Substitutions in a minibinder directed at a Bacillota nuclease

Target nuclease sequence: MREKTIELKLSKAVKNMKGLSIKLTSPGFDGLPDRLVLLPNGKIGFIEVKSPGNKLRPLQQKRKQQLESLGFIVFCLDDPESIGGMLDEIQAT

Starting 65-residue binder: SEEEARELAEEAVQMAIEQAAEEGDLRLMARFLRRIARAFGRSVEAGFSEPPPELRRALERILSQ

The predicted pose of the binder on its target:
Amino acid sequence: MREKTIELKLSKAVKNMKGLSIKLTSPGFDGLPDRLVLLPNGKIGFIEVKSPGNKLRPLQQKRKQQLESLGFIVFCLDDPESIGGMLDEIQAT
Amino acid sequence: SEEEARELAEEAVQMAIEQAAEEGDLRLMARFLRRIARAFGRSVEAGFSEPPPELRRALERILSQ
């Protein structure tokens, strides 16, 4: 399954929760996750979308660690069945 | 409106990332993004009433950096 298909499923699930999924394009911060997710009650999380079997590249791993040290949830999403659980975890923070 | 609040939040996020990238400052990015998230959440609570003043204020603070 292609990354774009997974991203579309994510965006639909987020909108159904009254949230907003934002594609991040930032040439100045290489390795940022693909998506920022905003949910009700000021909840926020990052999601990196990968095709099954792909791993975070070294810079992506570094950025994930930096964001987590700042208190953000950062998920790697490679299975559309995981979307609901990830969004529930972000909402639960 | 809901569409306007979503567009404003997306614009604010993109500008926050660009400003933080220009300064090389992830802590600045985090501060902006948390403010935007709170403002968006307030718009959702208010049923996306217009205007979305907390989102507009968040954007203004980013632009004034």

All structures and binding effects described here were computed rather than measured.

1. Variant Q14→N/I17→V/G41→A was predicted to preserve affinity, and the starting design remained the current lead. In binder helix 1, N14 kept a hydrogen bond to the target's T25 backbone and added one to K23, while V17 exchanged target L24 for S26 and L32. In helix 2, A41 settled against target N41, but binder V44 lost target P40. Gains and losses may have cancelled.

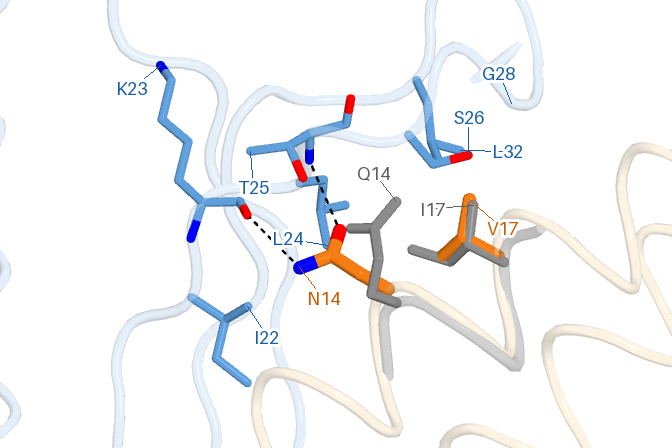
Q14→N and I17→V near target K23, L24, T25, S26 and L32, with old side chains gray, new ones orange and target residues blue. These views use one predicted model apiece and draw its polar contacts as dashes; the text counts only contacts that most of the models share.

2. For modelled binding, A9→F/Q14→S/M29→E was strongly detrimental. F9, like the alanine, only grazed the target. S14 lost the bond to target T25, and E29, in helix 2, lost methionine's packing against target F29 and L32. Binder I17, L26 and L33 also shed contacts. A carboxylate probably suited this hydrophobic patch poorly, although its effect was not isolated.

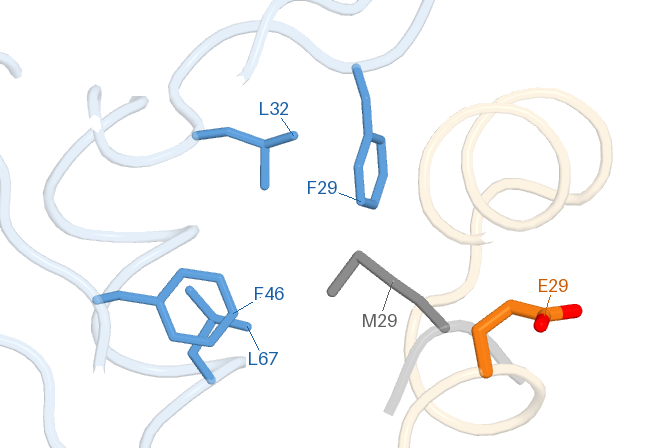
M29→E near target F29, L32, F46 and L67.

3. In the model, E10→L/A20→V/A37→E/F40→Y left the binder much worse at binding, with no reliable placement on the target. In the lead, E10 had rested on target I22, A20 on F29, A37 on G42 and I44, and F40 on G19, L20 and L38. Enlarging the two closely packed alanines, and charging one, may have obstructed the fit.

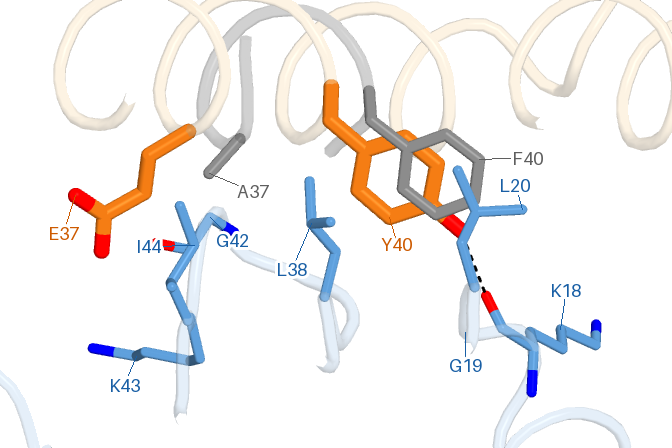
F40→Y and A37→E near target G19, L20, L38, G42 and I44.

4. Variant E10→D/A20→K/M29→P was predicted to lower affinity sharply. No dependable complex emerged. The substitutions shortened the side chain facing target I22 and altered two that had packed against target F29. Proline may have distorted helix 2, and lysine brought bulk and charge to a small nonpolar site.

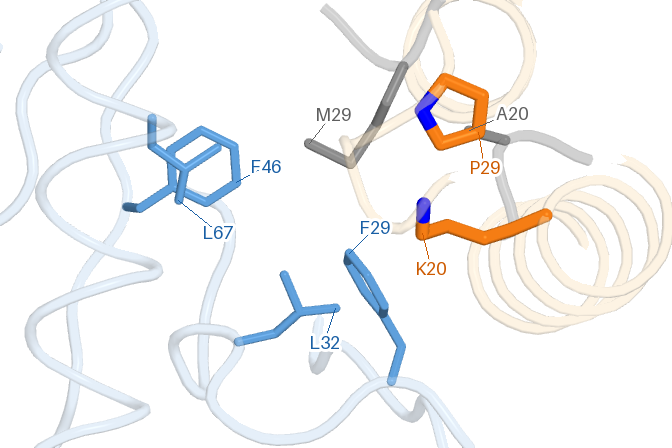
M29→P and A20→K near target F29 and L32.

5. For computed binding, A20→V/L33→N/A37→E was highly detrimental, and the binding geometry became uncertain. Binder L33 had lain against target L36 and F46, hydrophobic strand residues ill matched to a polar asparagine. Because A20→V and A37→E also occurred in variant 3, that pair remained an alternative explanation.

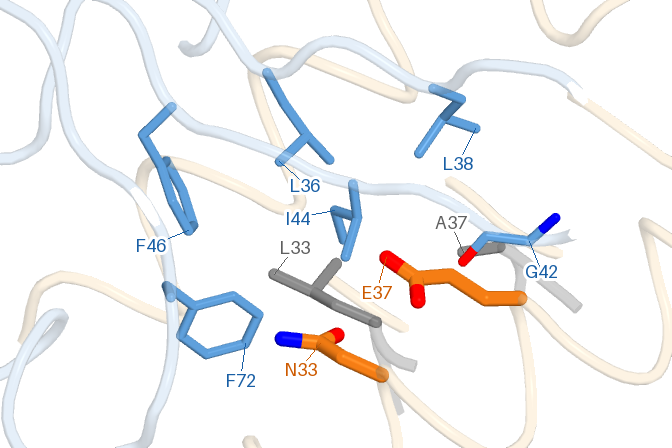
L33→N and A37→E, overlaid on the earlier design's pose, near target L36, G42, I44 and F46.

6. In the model, R6→F/A21→E/L26→P/F40→Y left binding about unchanged. F6 kept target L20 but lost arginine's bond to the G19 backbone. P26 retained only target Q66, giving up F29, L67 and L70. In possible compensation, E21 bonded to the target's G28 backbone, and Y40 kept phenylalanine's packing while bonding to the K18 backbone. Tyrosine was thus an unlikely sole cause of the decline in variant 3.

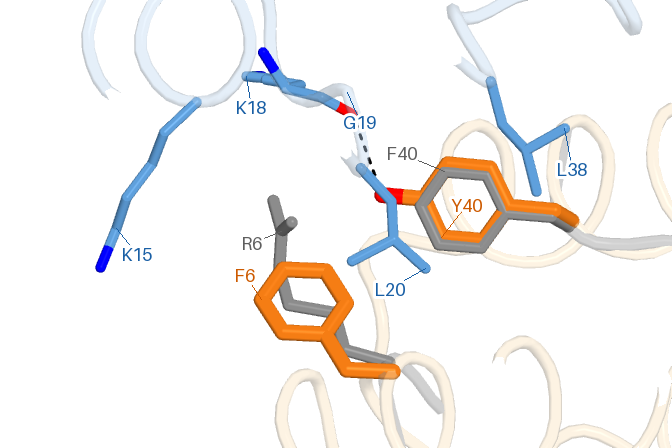
F40→Y and R6→F near target K18, G19, L20 and L38.

7. Variant E7→R/E18→K/A21→G/G41→A was predicted to enhance affinity and became the current lead. R7 made no persistent contact, but the backbone of K18 gained a hydrogen bond to target S26. G21 drew back from target G28 and F29, while A41 met target N41. Binder Q14 added bonds to target S26 and I17 reached L32, although V44 lost P40. Helix 1 may have seated better along the target loop, but no single substitution could be credited.

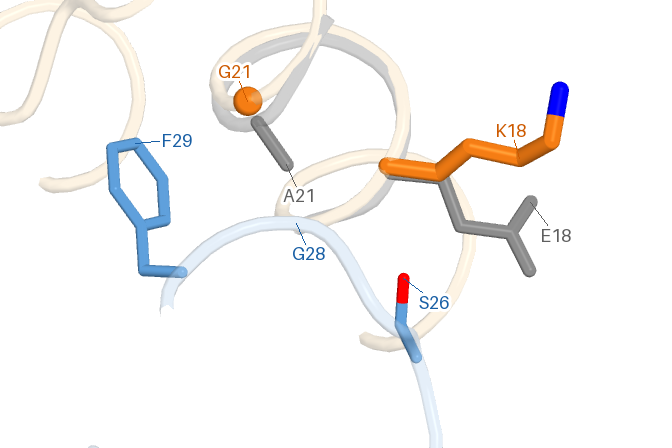
A21→G and E18→K near target S26, G28 and F29.

8. For predicted binding, I17→S/R34→H/A37→L/E45→T was severely detrimental, leaving no trustworthy pose. Binder I17 had covered target L24, S26 and L32, and R34 had bonded to the target's L70 backbone while lying against F72. E45 had been peripheral. Lost nonpolar surface, histidine's shorter reach and crowding at position 37 were all plausible causes.

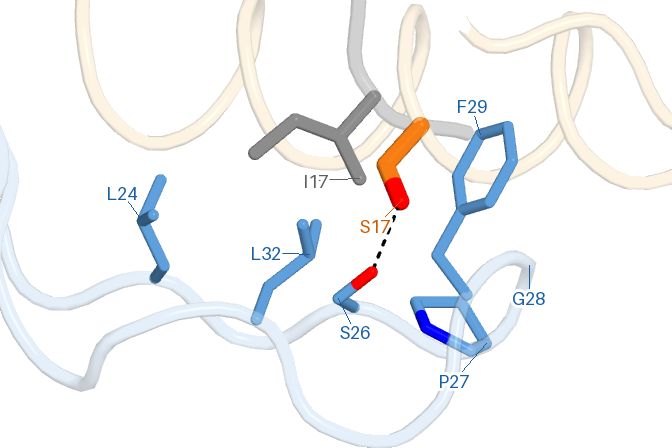
I17→S near target L24, S26 and L32.

9. In the model, K18→R/D25→E/L26→K/M29→I left the binder far worse at binding, and its position was unresolved. The changes at 18 and loop position 25 were conservative. Binder L26 and M29, however, had together covered target F29, L32, Q66 and L70. This largely hydrophobic surface may have accommodated lysine's charge or isoleucine's branching poorly.

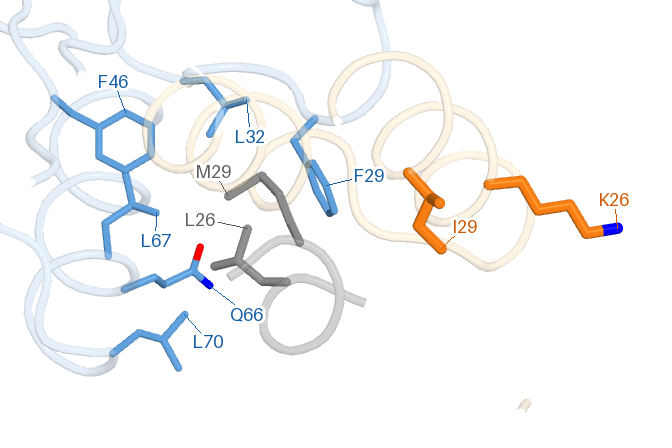
L26→K and M29→I, overlaid on the earlier design's pose, near target F29, L32, Q66 and L70.

10. Variant R6→Y/I17→V/E45→G/G47→E was predicted to be affinity-preserving and was not retained. Y6 kept target L20 and shifted its backbone partner from G19 to K18. V17 only brushed the target, and binder Q14 lost its bonds to S26, but binder L26 and F40 gained target L67 and L39, respectively. Neither G45 nor E47 engaged the target.

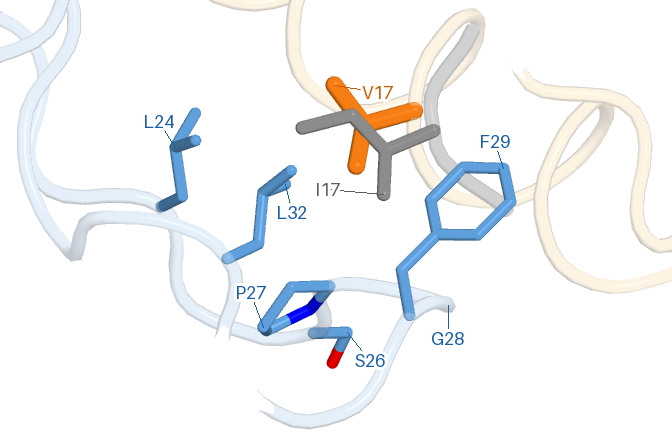
I17→V near target L24, S26, F29 and L32.

11. For modelled binding, Q14→N/M15→A/I17→V was neutral, so the lead stood. The shorter amide of N14 preserved most of the hydrogen bonding to target K23, T25 and S26. V17 lost target L24 but held S26 and L32, while binder L26 gained L67. Position 15 made no lasting contact with either side chain.

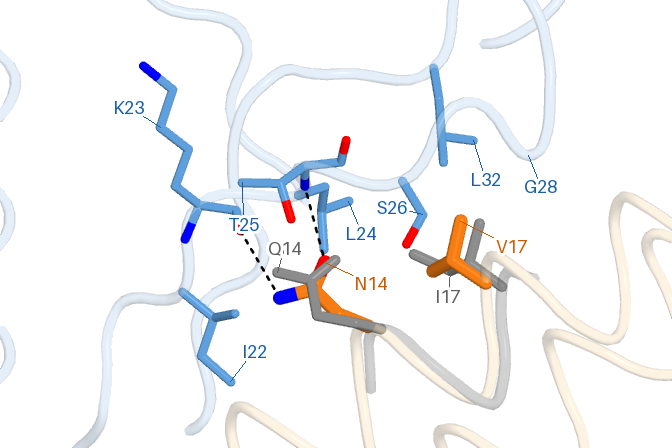
Q14→N and I17→V near target K23, L24, T25, S26 and L32.

12. In the model, E2→T/R27→M/A41→L left the binder worse at binding. T2 lost a marginal contact with target K15, yet M27 packed against target L70, and L41 reached P40 as well as N41. The contacts did not explain the decline, and the added nonpolar surface at the rim brought no net benefit.

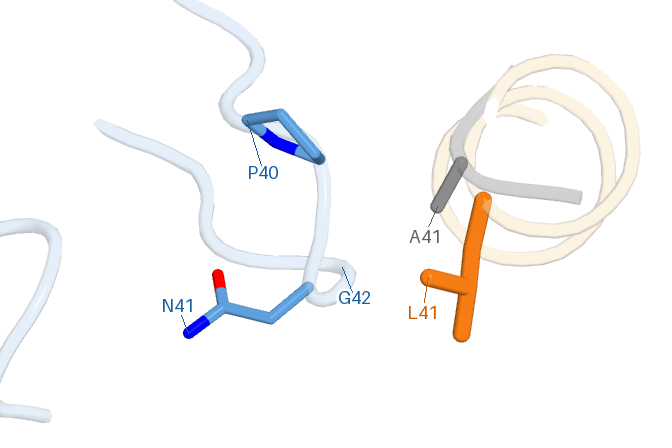
A41→L near target P40, N41 and G42.

13. Variant Q14→N/I17→V/P53→E was predicted to be affinity-enhancing and was carried forward as the current lead. N14 bonded as in variant 11, V17 packed only on target S26, and binder L26 gained L67. E53, in helix 3, made no steady target contact. Since Q14→N/I17→V had appeared in two neutral variants, P53→E may have contributed indirectly, perhaps through the binder's fold or charge; the contacts offered no explanation.

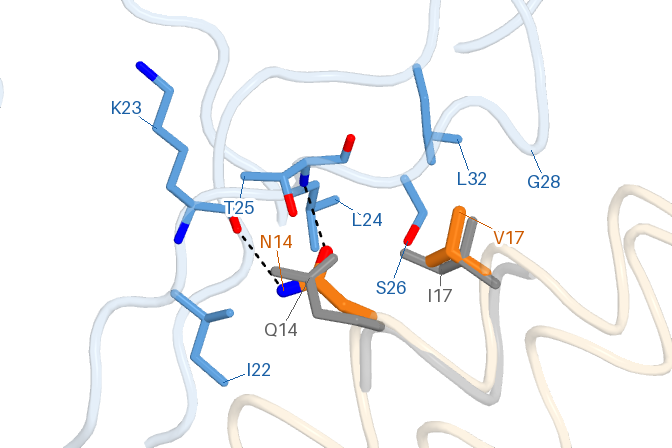
Q14→N and I17→V near target K23, T25 and S26.

14. For computed binding, G21→S/F40→I/E45→S was detrimental. S21 restored packing against target G28 and F29, and S45 gave up only a glancing contact with N41. I40, however, kept just target L38, losing G19 and L20, and binder R6 lost its bond to G19. Isoleucine probably could not span the surface that the aromatic ring had covered.

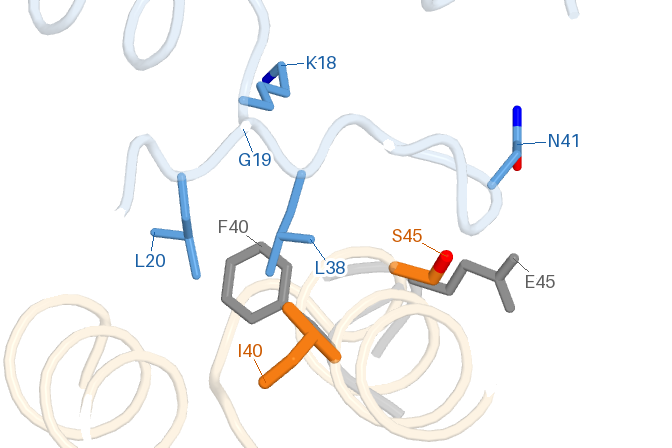
F40→I and E45→S near target G19, L20, L38 and N41.

15. In the model, A9→E/N14→H/V17→I left the binder no better or worse at binding, and the lead was kept. E9 stayed at the fringe of the interface. H14 retained the bond to the target's K23 backbone and packed on I22, but lost T25 and S26. I17 exchanged target S26 for L24 and L32. Extra packing may have offset the lost hydrogen bonds.

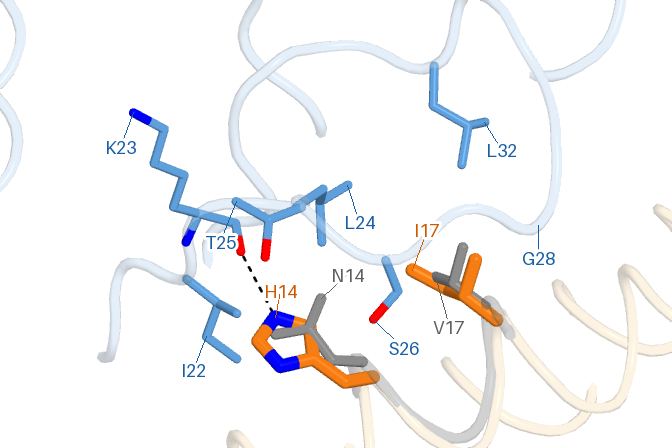
N14→H and V17→I near target I22, K23, L24, T25 and L32.

16. Variant N14→L/V17→L/L33→V/R34→F was predicted to lower affinity greatly. Neither new leucine held a target contact, and L14 had no side-chain group for hydrogen bonding. V33 kept target L36 but lost F46, while F34 packed on I44 and F72 without arginine's bond to L70. Weakened anchoring of both helices probably accounted for the result.

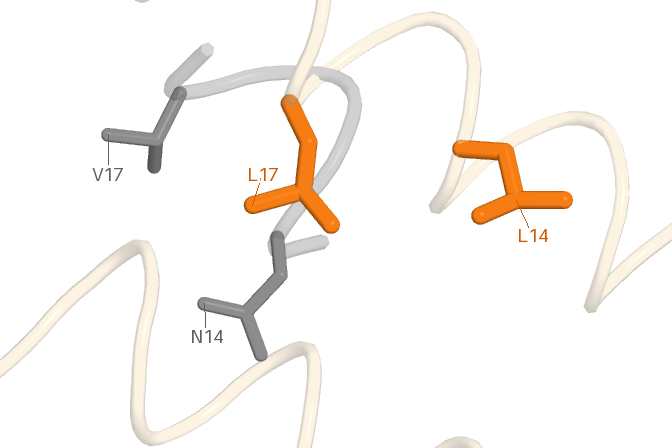
N14→L and V17→L, with the old binder overlaid on the new pose and no target residue close enough to draw.

Variant 13 was the best design overall, with a confidently modelled interface and far better predicted binding than the start. It carried E7→R/Q14→N/I17→V/E18→K/A21→G/G41→A/P53→E.

Final binder sequence: SEEEARRLAEEAVNMAVKQAGEEGDLRLMARFLRRIARAFARSVEAGFSEPPEELRRALERILSQ

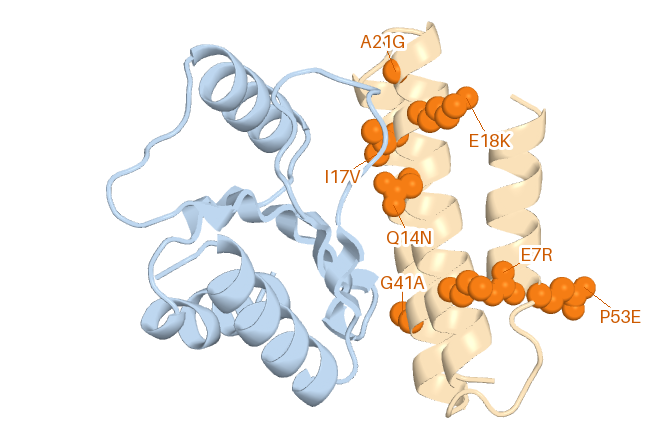
The final complex, with the target pale blue, the binder pale orange and side chains that differ from the start as orange spheres.

Overall, the predictions favored a hydrophobic face on binder helix 2: M29 against target F29 and L32, L33 against L36 and F46, and phenylalanine or tyrosine at 40 over G19, L20 and L38. They also favored small alanines at 20 and 37, facing target F29 and G42/I44, and R34 bonding to the L70 backbone. On helix 1, V13 packed on target I22 and L36, position 14 suited a hydrogen-bonding side chain (asparagine, glutamine or histidine) long enough to reach the K23–S26 backbone, and position 17 accepted valine or isoleucine. Positions 6 and 21 were more permissive, and L26 could give way to proline alongside other changes.

Although no substitution was tested alone, the predictions argued against charge or proline at 29, polar or smaller residues at 33, bulk at 20, 37 or 41, lysine at 26, serine or leucine at 14 and 17, and loss of the aromatic ring at 40.